# Greasy and Charged at Once: Designing a Binder for a Fido Domain

The target is a Fido domain-containing protein from bacteria, and the site considered here poses a mixed chemical problem. Its helices offer prolines, aromatic rings and aliphatic side chains, which favor a greasy partner. Scattered among them are acids and bases, which penalize a partner that buries them without an answering charge or hydrogen bond. A good binder has to satisfy both demands on one small surface.

Nothing here was measured: the structures are computed, and each change in binding reflects how a structure prediction model scores that variant's interface.

Target sequence: MYTYLSEEYLPPLFGYLAERYAKIEEVPNYKDERTGYEKLLAVLEQARADTYYPELFDKVGYLLIQINKGHFFSNGNKRLALVATTVFLDINGKHLKALSKEEYRSLLGRLFPEYKDWSDFPDFSSTDFATYHLSIIIADSGTFGIVHDDLKMRVKAFFTEATE

The binder is an 84-residue minibinder. Its first two helices lie against the target, and a third contributes at its edge.

Starting design, the first baseline: SRSPMERLAIYLVRELYEDQPEAALRYVLYLSKKYKGSNPEAFEVFFKLGEKLLKNYLKEKIDKFAEKFKKDLEKALKEYKKSQ

This is the structural model for those sequences.
């Protein structure tokens, strides 16, 4: 049985985003953006459904894709999607492997051959590199012609290979 | 065994502290204050993390100051010897 994110865990996530990205006032804006906030709660609840998301990585993929692409908030949807899913993994005793940037690029490039922009930045850890590019791939999947069911399968495959 | 709140708090604090130690301190203070009187379990988690984090932060600042002071003193002594 998995441990799920719920409303009680949102203040720590919002506070993290506000402090991590201090120039962005995301925590106060999240609760003021009531429609987006309610959509987030609905997504957290839906992820519990074993009928549709039987395995951990089905649930991870659902959370990451829906929060990333759902336009719940005026800003910070990619970052929220990432922190929510990495926290969800962590509270279930899982984390991303310590692969190199080259290994992550190879894995992501194999799963998403349509994606070509492998920008790197001096301060990126290998997991920062992987999650940055994965977030862009998901957000831009329509541009690459990747339909939802295919995107879901490839994202699941990524976490299956990259999580320990 | 740690609760889900404690696990998530440790994870997020470590992520913040690595890049932005002062942000991590503000974070634990904010959540400690938010949960004080409303969620004793969560308060305990963030308060204890805050105590540990502050201790580590102060130690790092003291060590950096001491190292810089040592280097500045060595430089000043070297310049003094050149002027003799």
């Amino acid at each position: 049985m998995y441990t799920y994110l719920s409303e009680e865990y949102l203040p720590p996530l919002f506070g993290y985003l506000a402090e991590r990205y201090a120039k962005i006032e995301e925590v106060p804006n999240y609760k003021d953006e009531r429609t987006g906030y309610e959509k987030l709660l609905a997504v957290l609840e839906q992820a519990r459904a074993d009928t549709y998301y039987p395995e951990l990585f089905d649930k991870v993929g659902y959370l990451l894709i829906q929060i990333n692409k759902g336009h719940f908030f005026s800003n910070g949807n990619k970052r929220l999607a990432l922190v929510a899913t990495t926290v969800f993994l962590d509270i279930n005793g899982k984390h991303l492997k310590a692969l190199s940037k080259e290994e992550y690029r190879s894995l992501l490039g194999r799963l998403f051959p349509e994606y070509k922009d492998w920008s790197d930045f001096p301060d990126f850890s290998s997991t920062d590199f992987a999650t940055y590019h994965l977030s862009i791939i998901i957000a831009d999947s329509g541009t690459f012609g990747i339909v939802h069911d295919d995107l879901k399968m490839r994202v699941k495959a990524f976490f299956t290979e990259a999580t320990e | 065994s740690r609760s889900p709140m404690e696990r998530l708090a440790i994870y997020l604090v470590r992520e913040l502290y690595e890049d932005q130690p002062e942000a991590a301190l503000r974070y634990v203070l904010y959540l400690s204050k938010k949960y004080k009187g409303s969620n004793p379990e969560a308060f305990e988690v963030f308060f204890k993390l805050g105590e540990k984090l502050l201790k580590n932060y102060l130690k790092e600042k003291i060590d950096k100051f001491a190292e810089k002071f040592k280097k500045d003193l060595e430089k000043a002594l070297k310049e003094y010897k050149k002027s003799q």

## Along the first two helices

The first variant combines R7→H, Q20→Y, L31→I and K34→L, and it is predicted to impair binding. In the baseline, R7 on helix 1 hydrogen-bonds to the backbone of the target's D90 and packs against I91; H7 keeps only the I91 contact. In the loop after helix 1, Y20 packs on R20 but loses Q20's hydrogen bond to that residue's backbone. On helix 2, I31 no longer reaches P11, and L34 has only a marginal contact there. The likely cost is lost polar contacts, though the four substitutions can't be separated. The baseline stays.

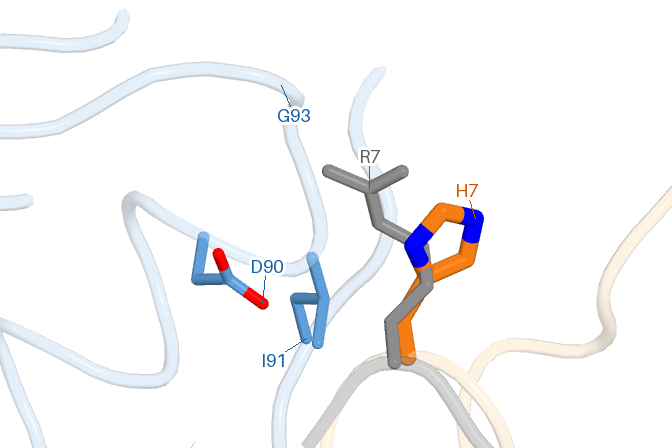
R7→H on the binder, with the old side chain in gray, the new one in orange and the target's D90, I91 and G93 in blue. These views use one predicted model apiece and draw its polar contacts as dashes; some don't hold up in repeat predictions, and the text doesn't count them.

Next come S3→T, L8→V, Y11→K and Y27→F, and together they are predicted to be advantageous. Position 3 touches nothing steadily before or after. On helix 1, V8 gives up Y9 and P12 but keeps V87 and adds I91. Y11 had a hydrogen bond to T86; K11 instead forms a salt bridge with D90. On helix 2, F27 loses Y27's hydrogen bond to the backbone of P12 yet still packs on P12, G15, Y16 and E19. M5 also gains contact with E8, while R7 loses its hydrogen bond. A plausible contributor is the opposite charge now facing D90. All four substitutions carry forward into the new baseline.

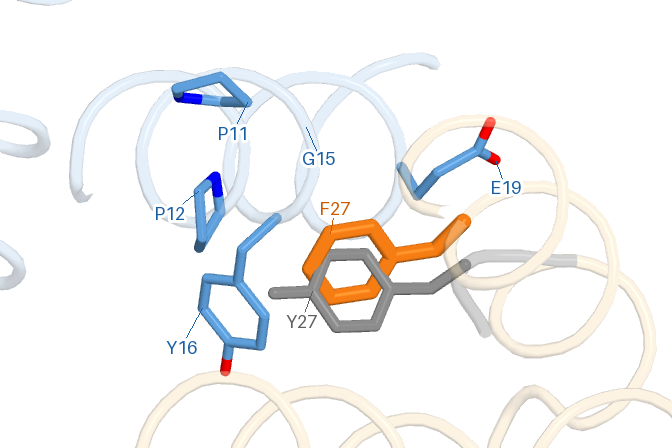
Y27→F on the binder, beside the target's P11, P12, G15, Y16 and E19.

## The greasy surface around P12

A variant with P4→G, D19→L, F27→K and L31→M is predicted to be severely damaging. The model no longer places the binder with confidence, so there are no new contacts to interpret. In the baseline, P4 touches T3, D19 pairs with the target's R20, F27 fills the space around P12 and Y16, and L31 rests on P11 and P12. One likely problem is K27, which brings a charge to a spot where an aromatic ring had been packed. The baseline is unchanged.

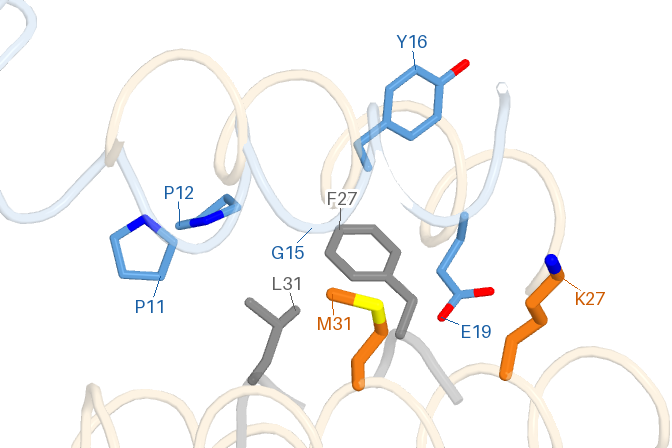
F27→K and L31→M, laid onto the earlier design's pose, with the target's P11, P12, G15, Y16 and E19.

With M5→N, V8→Y, Q20→E and A23→K, predicted affinity falls steeply, and again the binding pose is uncertain. M5 had packed on E8, Y9 and P12, with its own backbone hydrogen-bonded to Y9, while V8 sat against V87 and I91. Q20 and A23 were only marginally in contact, near E19. N5 is short and polar where M5 was long and greasy, which probably suits Y9 and P12 less well. The group is set aside.

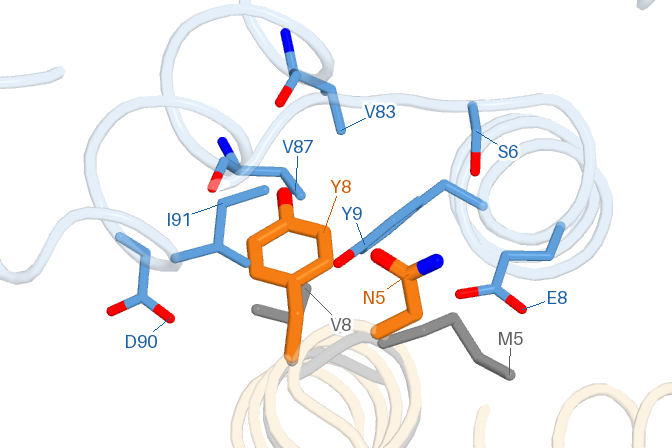
M5→N and V8→Y, laid onto the earlier design's pose, near the target's S6, E8, Y9, V83, V87, D90 and I91.

K11→M, L12→W, F27→I and K34→D arrive together, and this variant comes out far behind in the prediction, without a dependable pose. The baseline's K11 pairs with D90, L12 packs on P12 and Y16, and F27 covers P12, G15, Y16 and E19. K34 touches P11 but sits near K31, a like charge. M11 can't form the salt bridge to D90, which may be part of the loss; the other three substitutions could matter as much. None is kept.

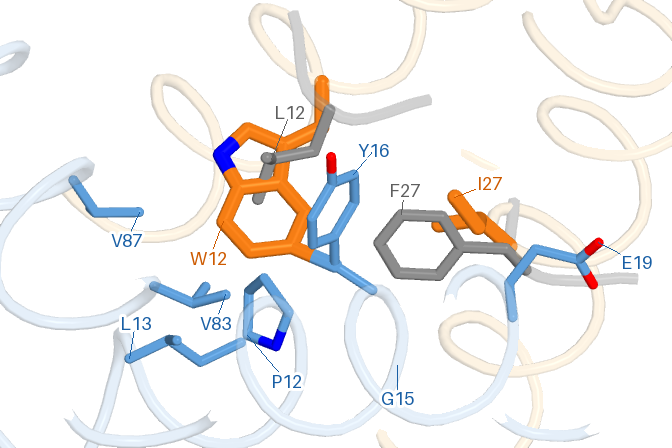
L12→W and F27→I, near the target's P12, L13, G15, Y16, E19, V83 and V87.

A smaller change, L12→Y with Y35→M, is also predicted to impair binding badly, and the pose is lost once more. L12 is the helix 1 residue resting on P12 and Y16. Y35, on helix 2, packs on P11 and P12 and hydrogen-bonds to the backbone of E8. M35 has no side-chain group able to make that hydrogen bond, a reasonable suspect, but Y12 is changed at the same time. The baseline holds.

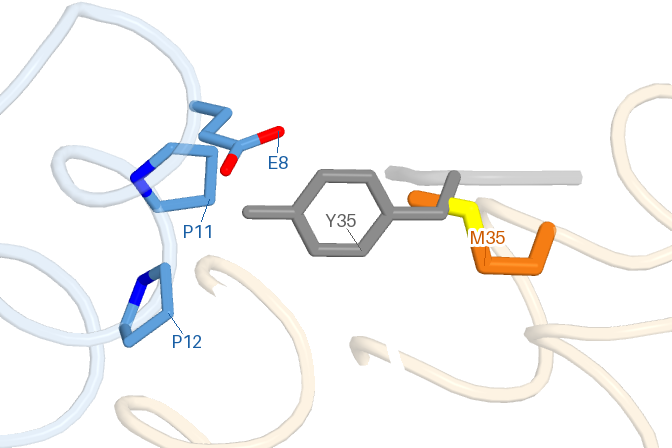
Y35→M, laid onto the earlier design's pose, by the target's E8, P11 and P12.

## The charge at K31

For A9→G plus K34→E, predicted affinity rises. On helix 1, G9 has little left of A9's contact with P12. On helix 2, E34 still packs on P11, but where K34 faced K31 with a matching charge, E34 forms a salt bridge with it. Q20 also regains its hydrogen bond to the backbone of R20, while V8 loses I91. Replacing repulsion with attraction at K31 is the simplest explanation, although A9→G is not isolated. Both substitutions join the baseline.

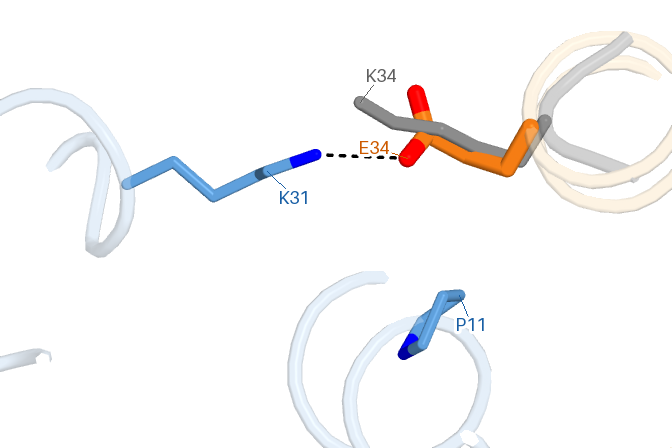
K34→E on the binder, with the target's P11 and K31.

M5→Y, L12→F, A23→N and F27→V make up a variant predicted to be strongly damaging, this time with contacts that can be read. Y5 loses P12. F12 actually gains neighbors, adding L13, V83 and V87. N23 gains a hydrogen bond to the backbone of E19, but Q20 loses its own to R20. V27 keeps only G15 and E19, so P12 and Y16 lose F27's ring. That smaller side chain may leave a gap, but the contacts don't fully account for so large a drop. The baseline stands.

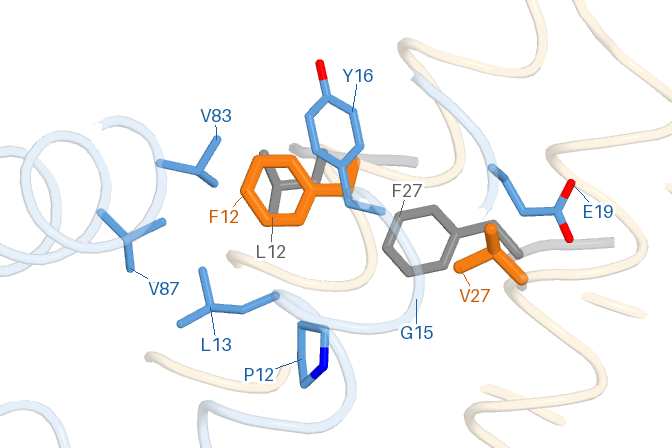
L12→F and F27→V, near the target's P12, L13, G15, Y16, E19, V83 and V87.

## Around E19 and R20

L16→N and N39→H together are predicted to impair binding, even though both add hydrogen bonds. Near the end of helix 1, the baseline's L16 packs on E19 and R20; N16 instead hydrogen-bonds to R20 and packs on the target's Y16. In the loop before helix 3, H39 gains a hydrogen bond to E8, which N39 scarcely met. Perhaps the lost greasy bulk of L16 outweighs the new polar contacts. Neither change is retained.

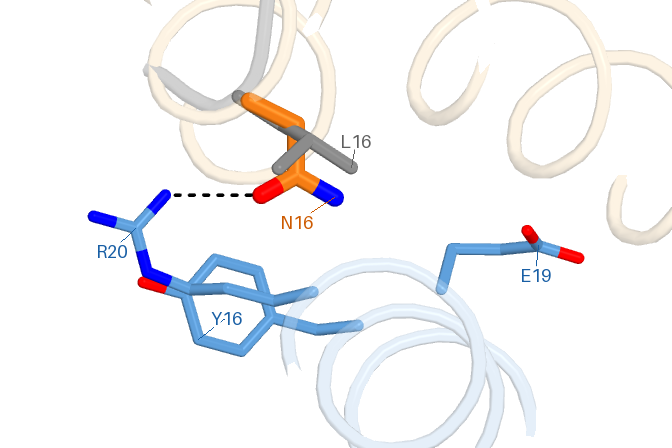
L16→N on the binder, with the target's Y16, E19 and R20.

In the variant with F27→M and Y30→S, both on helix 2, the prediction comes out behind the baseline. M27 touches the same four residues as F27: P12, G15, Y16 and E19. S30, however, has no steady contact, whereas Y30 packs on P11 and G15. The loss of Y30's large ring is the clearer change, though M27 may contribute by being flexible rather than flat. The baseline keeps both aromatics.

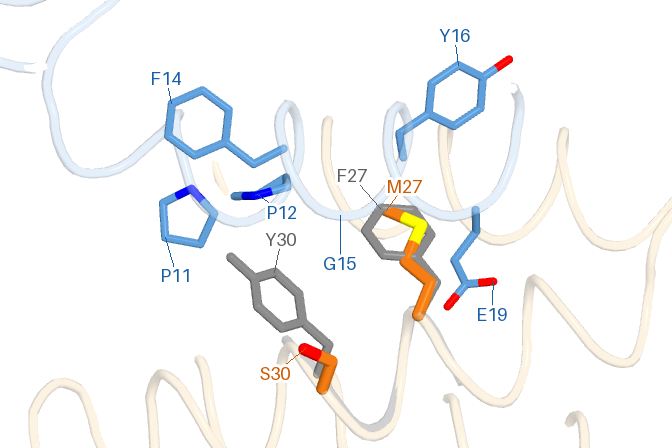
F27→M and Y30→S, near the target's P11, P12, F14, G15, Y16 and E19.

L16→E, A23→I, L31→Q and E34→D form a variant whose predicted affinity drops heavily, with no reliable pose. The baseline has L16 on E19 and R20, A23 against E19, L31 on P11 and P12, and E34 paired with K31. E16 would put a negative charge close to E19, also negative, which is one likely penalty among several possible ones. All four are dropped.

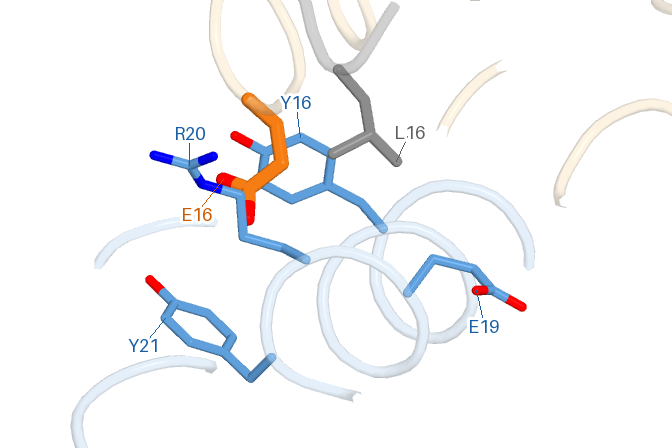
L16→E, laid onto the earlier design's pose, with the target's Y16, E19, R20 and Y21.

## Back to P11 and P12

With M5→P, A23→F, L31→F and E34→D, the variant is predicted to be highly damaging, and its placement is again unclear. M5 packs on E8, Y9 and P12, A23 sits close against E19, and L31 covers P11 and P12. F23 is far larger than A23, so crowding beside E19 is a fair guess, but no single substitution can be blamed. The baseline is kept.

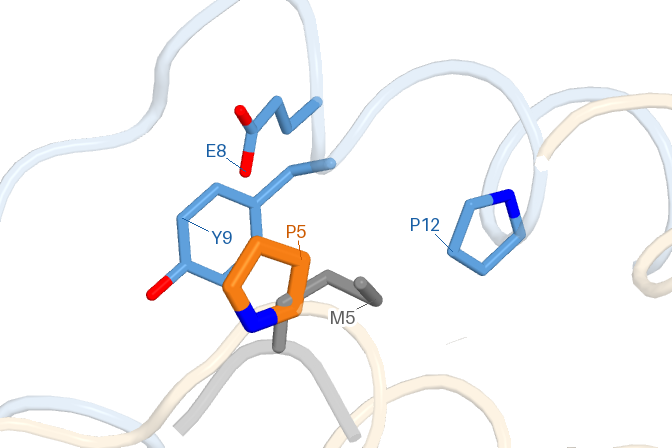
M5→P on the binder, near the target's E8, Y9 and P12.

F27→L and E34→K are then tried as a pair, and they are predicted to be damaging. L27 holds G15 and Y16 but loses P12 and E19. K34 still packs on P11, yet the salt bridge to K31 gives way to two like charges. New contacts from V8 to Y9 and from E15 to the target's Y16 don't make up for it. Restored repulsion at K31 fits the result, with the smaller L27 a possible second cause. The baseline remains.

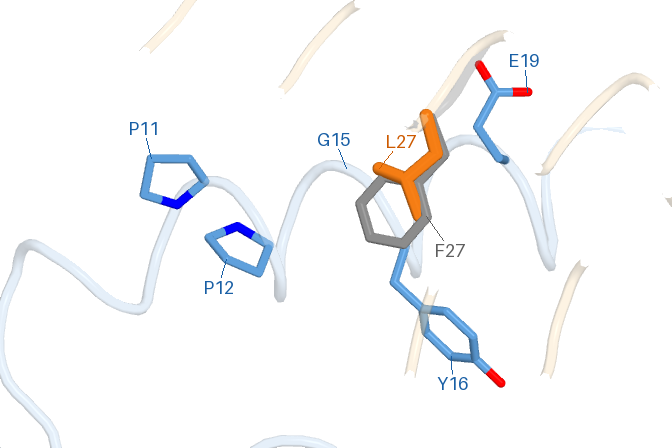
F27→L on the binder, beside the target's P11, P12, G15, Y16 and E19.

## The third helix

A42→H and L58→Q, both on helix 3, come out ahead in the prediction. A42 makes no steady contact with the target; H42 hydrogen-bonds to E8. Position 58 touches nothing steadily in either version, and L16 loses its contact with E19. The new polar partner for E8 is the likeliest source of the gain, though L58→Q could also help indirectly. Both substitutions enter the baseline.

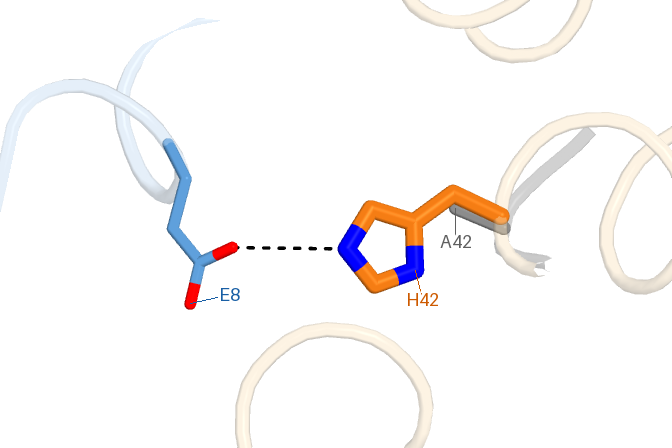
A42→H on the binder, with the target's E8.

E51→Q and N56→E, also on helix 3, are predicted to impair binding. Neither position meets the target before or after, so the contacts offer no explanation. The baseline is left as it was.

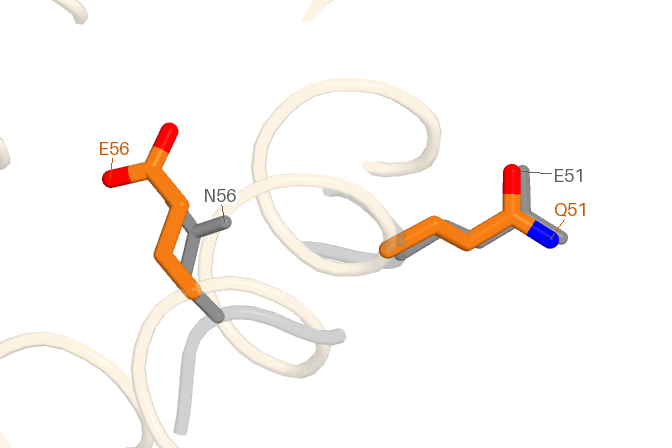
E51→Q and N56→E on the binder's third helix, with no target residue close enough to draw.

## The final design

The overall best is therefore the baseline carrying H42 and Q58, along with T3, V8, K11, F27, G9 and E34 from earlier. It is predicted to bind far better than the starting design.

Final design: SRTPMERVGIKLVRELYEDQPEAALRFVLYLSKEYKGSNPEHFEVFFKLGEKLLKNYQKEKIDKFAEKFKKDLEKALKEYKKSQ

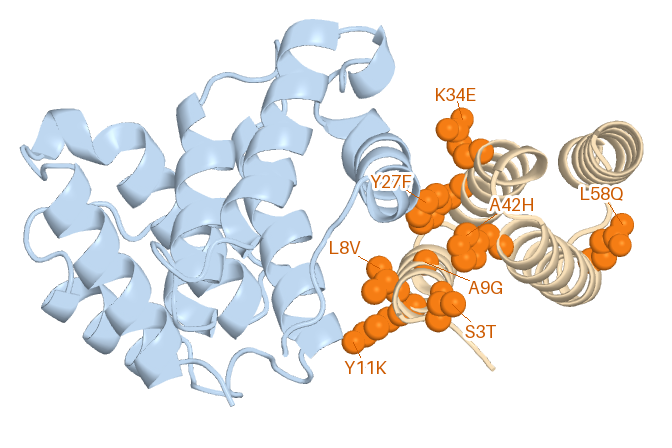
The whole final complex, with the target in pale blue, the binder in pale orange and the side chains that differ from the start as orange spheres.

## What this target wants from a binder

The predictions favor a greasy center with charges matched around it. At the center, F27 covers P12, G15, Y16 and E19. K, I, V, M and L at that position all appear in variants that lose ground, always alongside other changes, so an aromatic side chain looks preferable but isn't proven essential. L12 and L31 suit the prolines: larger aromatics at 12, and I, M, Q or F at 31, occur only in losing groups. M5, Y30 and Y35 complete this surface, and Y35 adds a hydrogen bond to the backbone of E8.

Around the center, the predictions favor a base at 11 to face D90, an acid at 19 to face R20, and E at 34 to face K31. A lysine at 34 puts like charges together, and the shorter D appears only in variants that fall far behind, though never alone. R26 pairs with E19 throughout the final interface, but no substitution tests it. H42 offers E8 a hydrogen bond.

What to avoid, on this evidence, is a charge in the greasy center, a like charge beside K31, and bulk at A23, where the small residue sits close to E19. An added hydrogen bond is no guarantee either: N16 and H39 each gain one in a variant that is still predicted to be worse.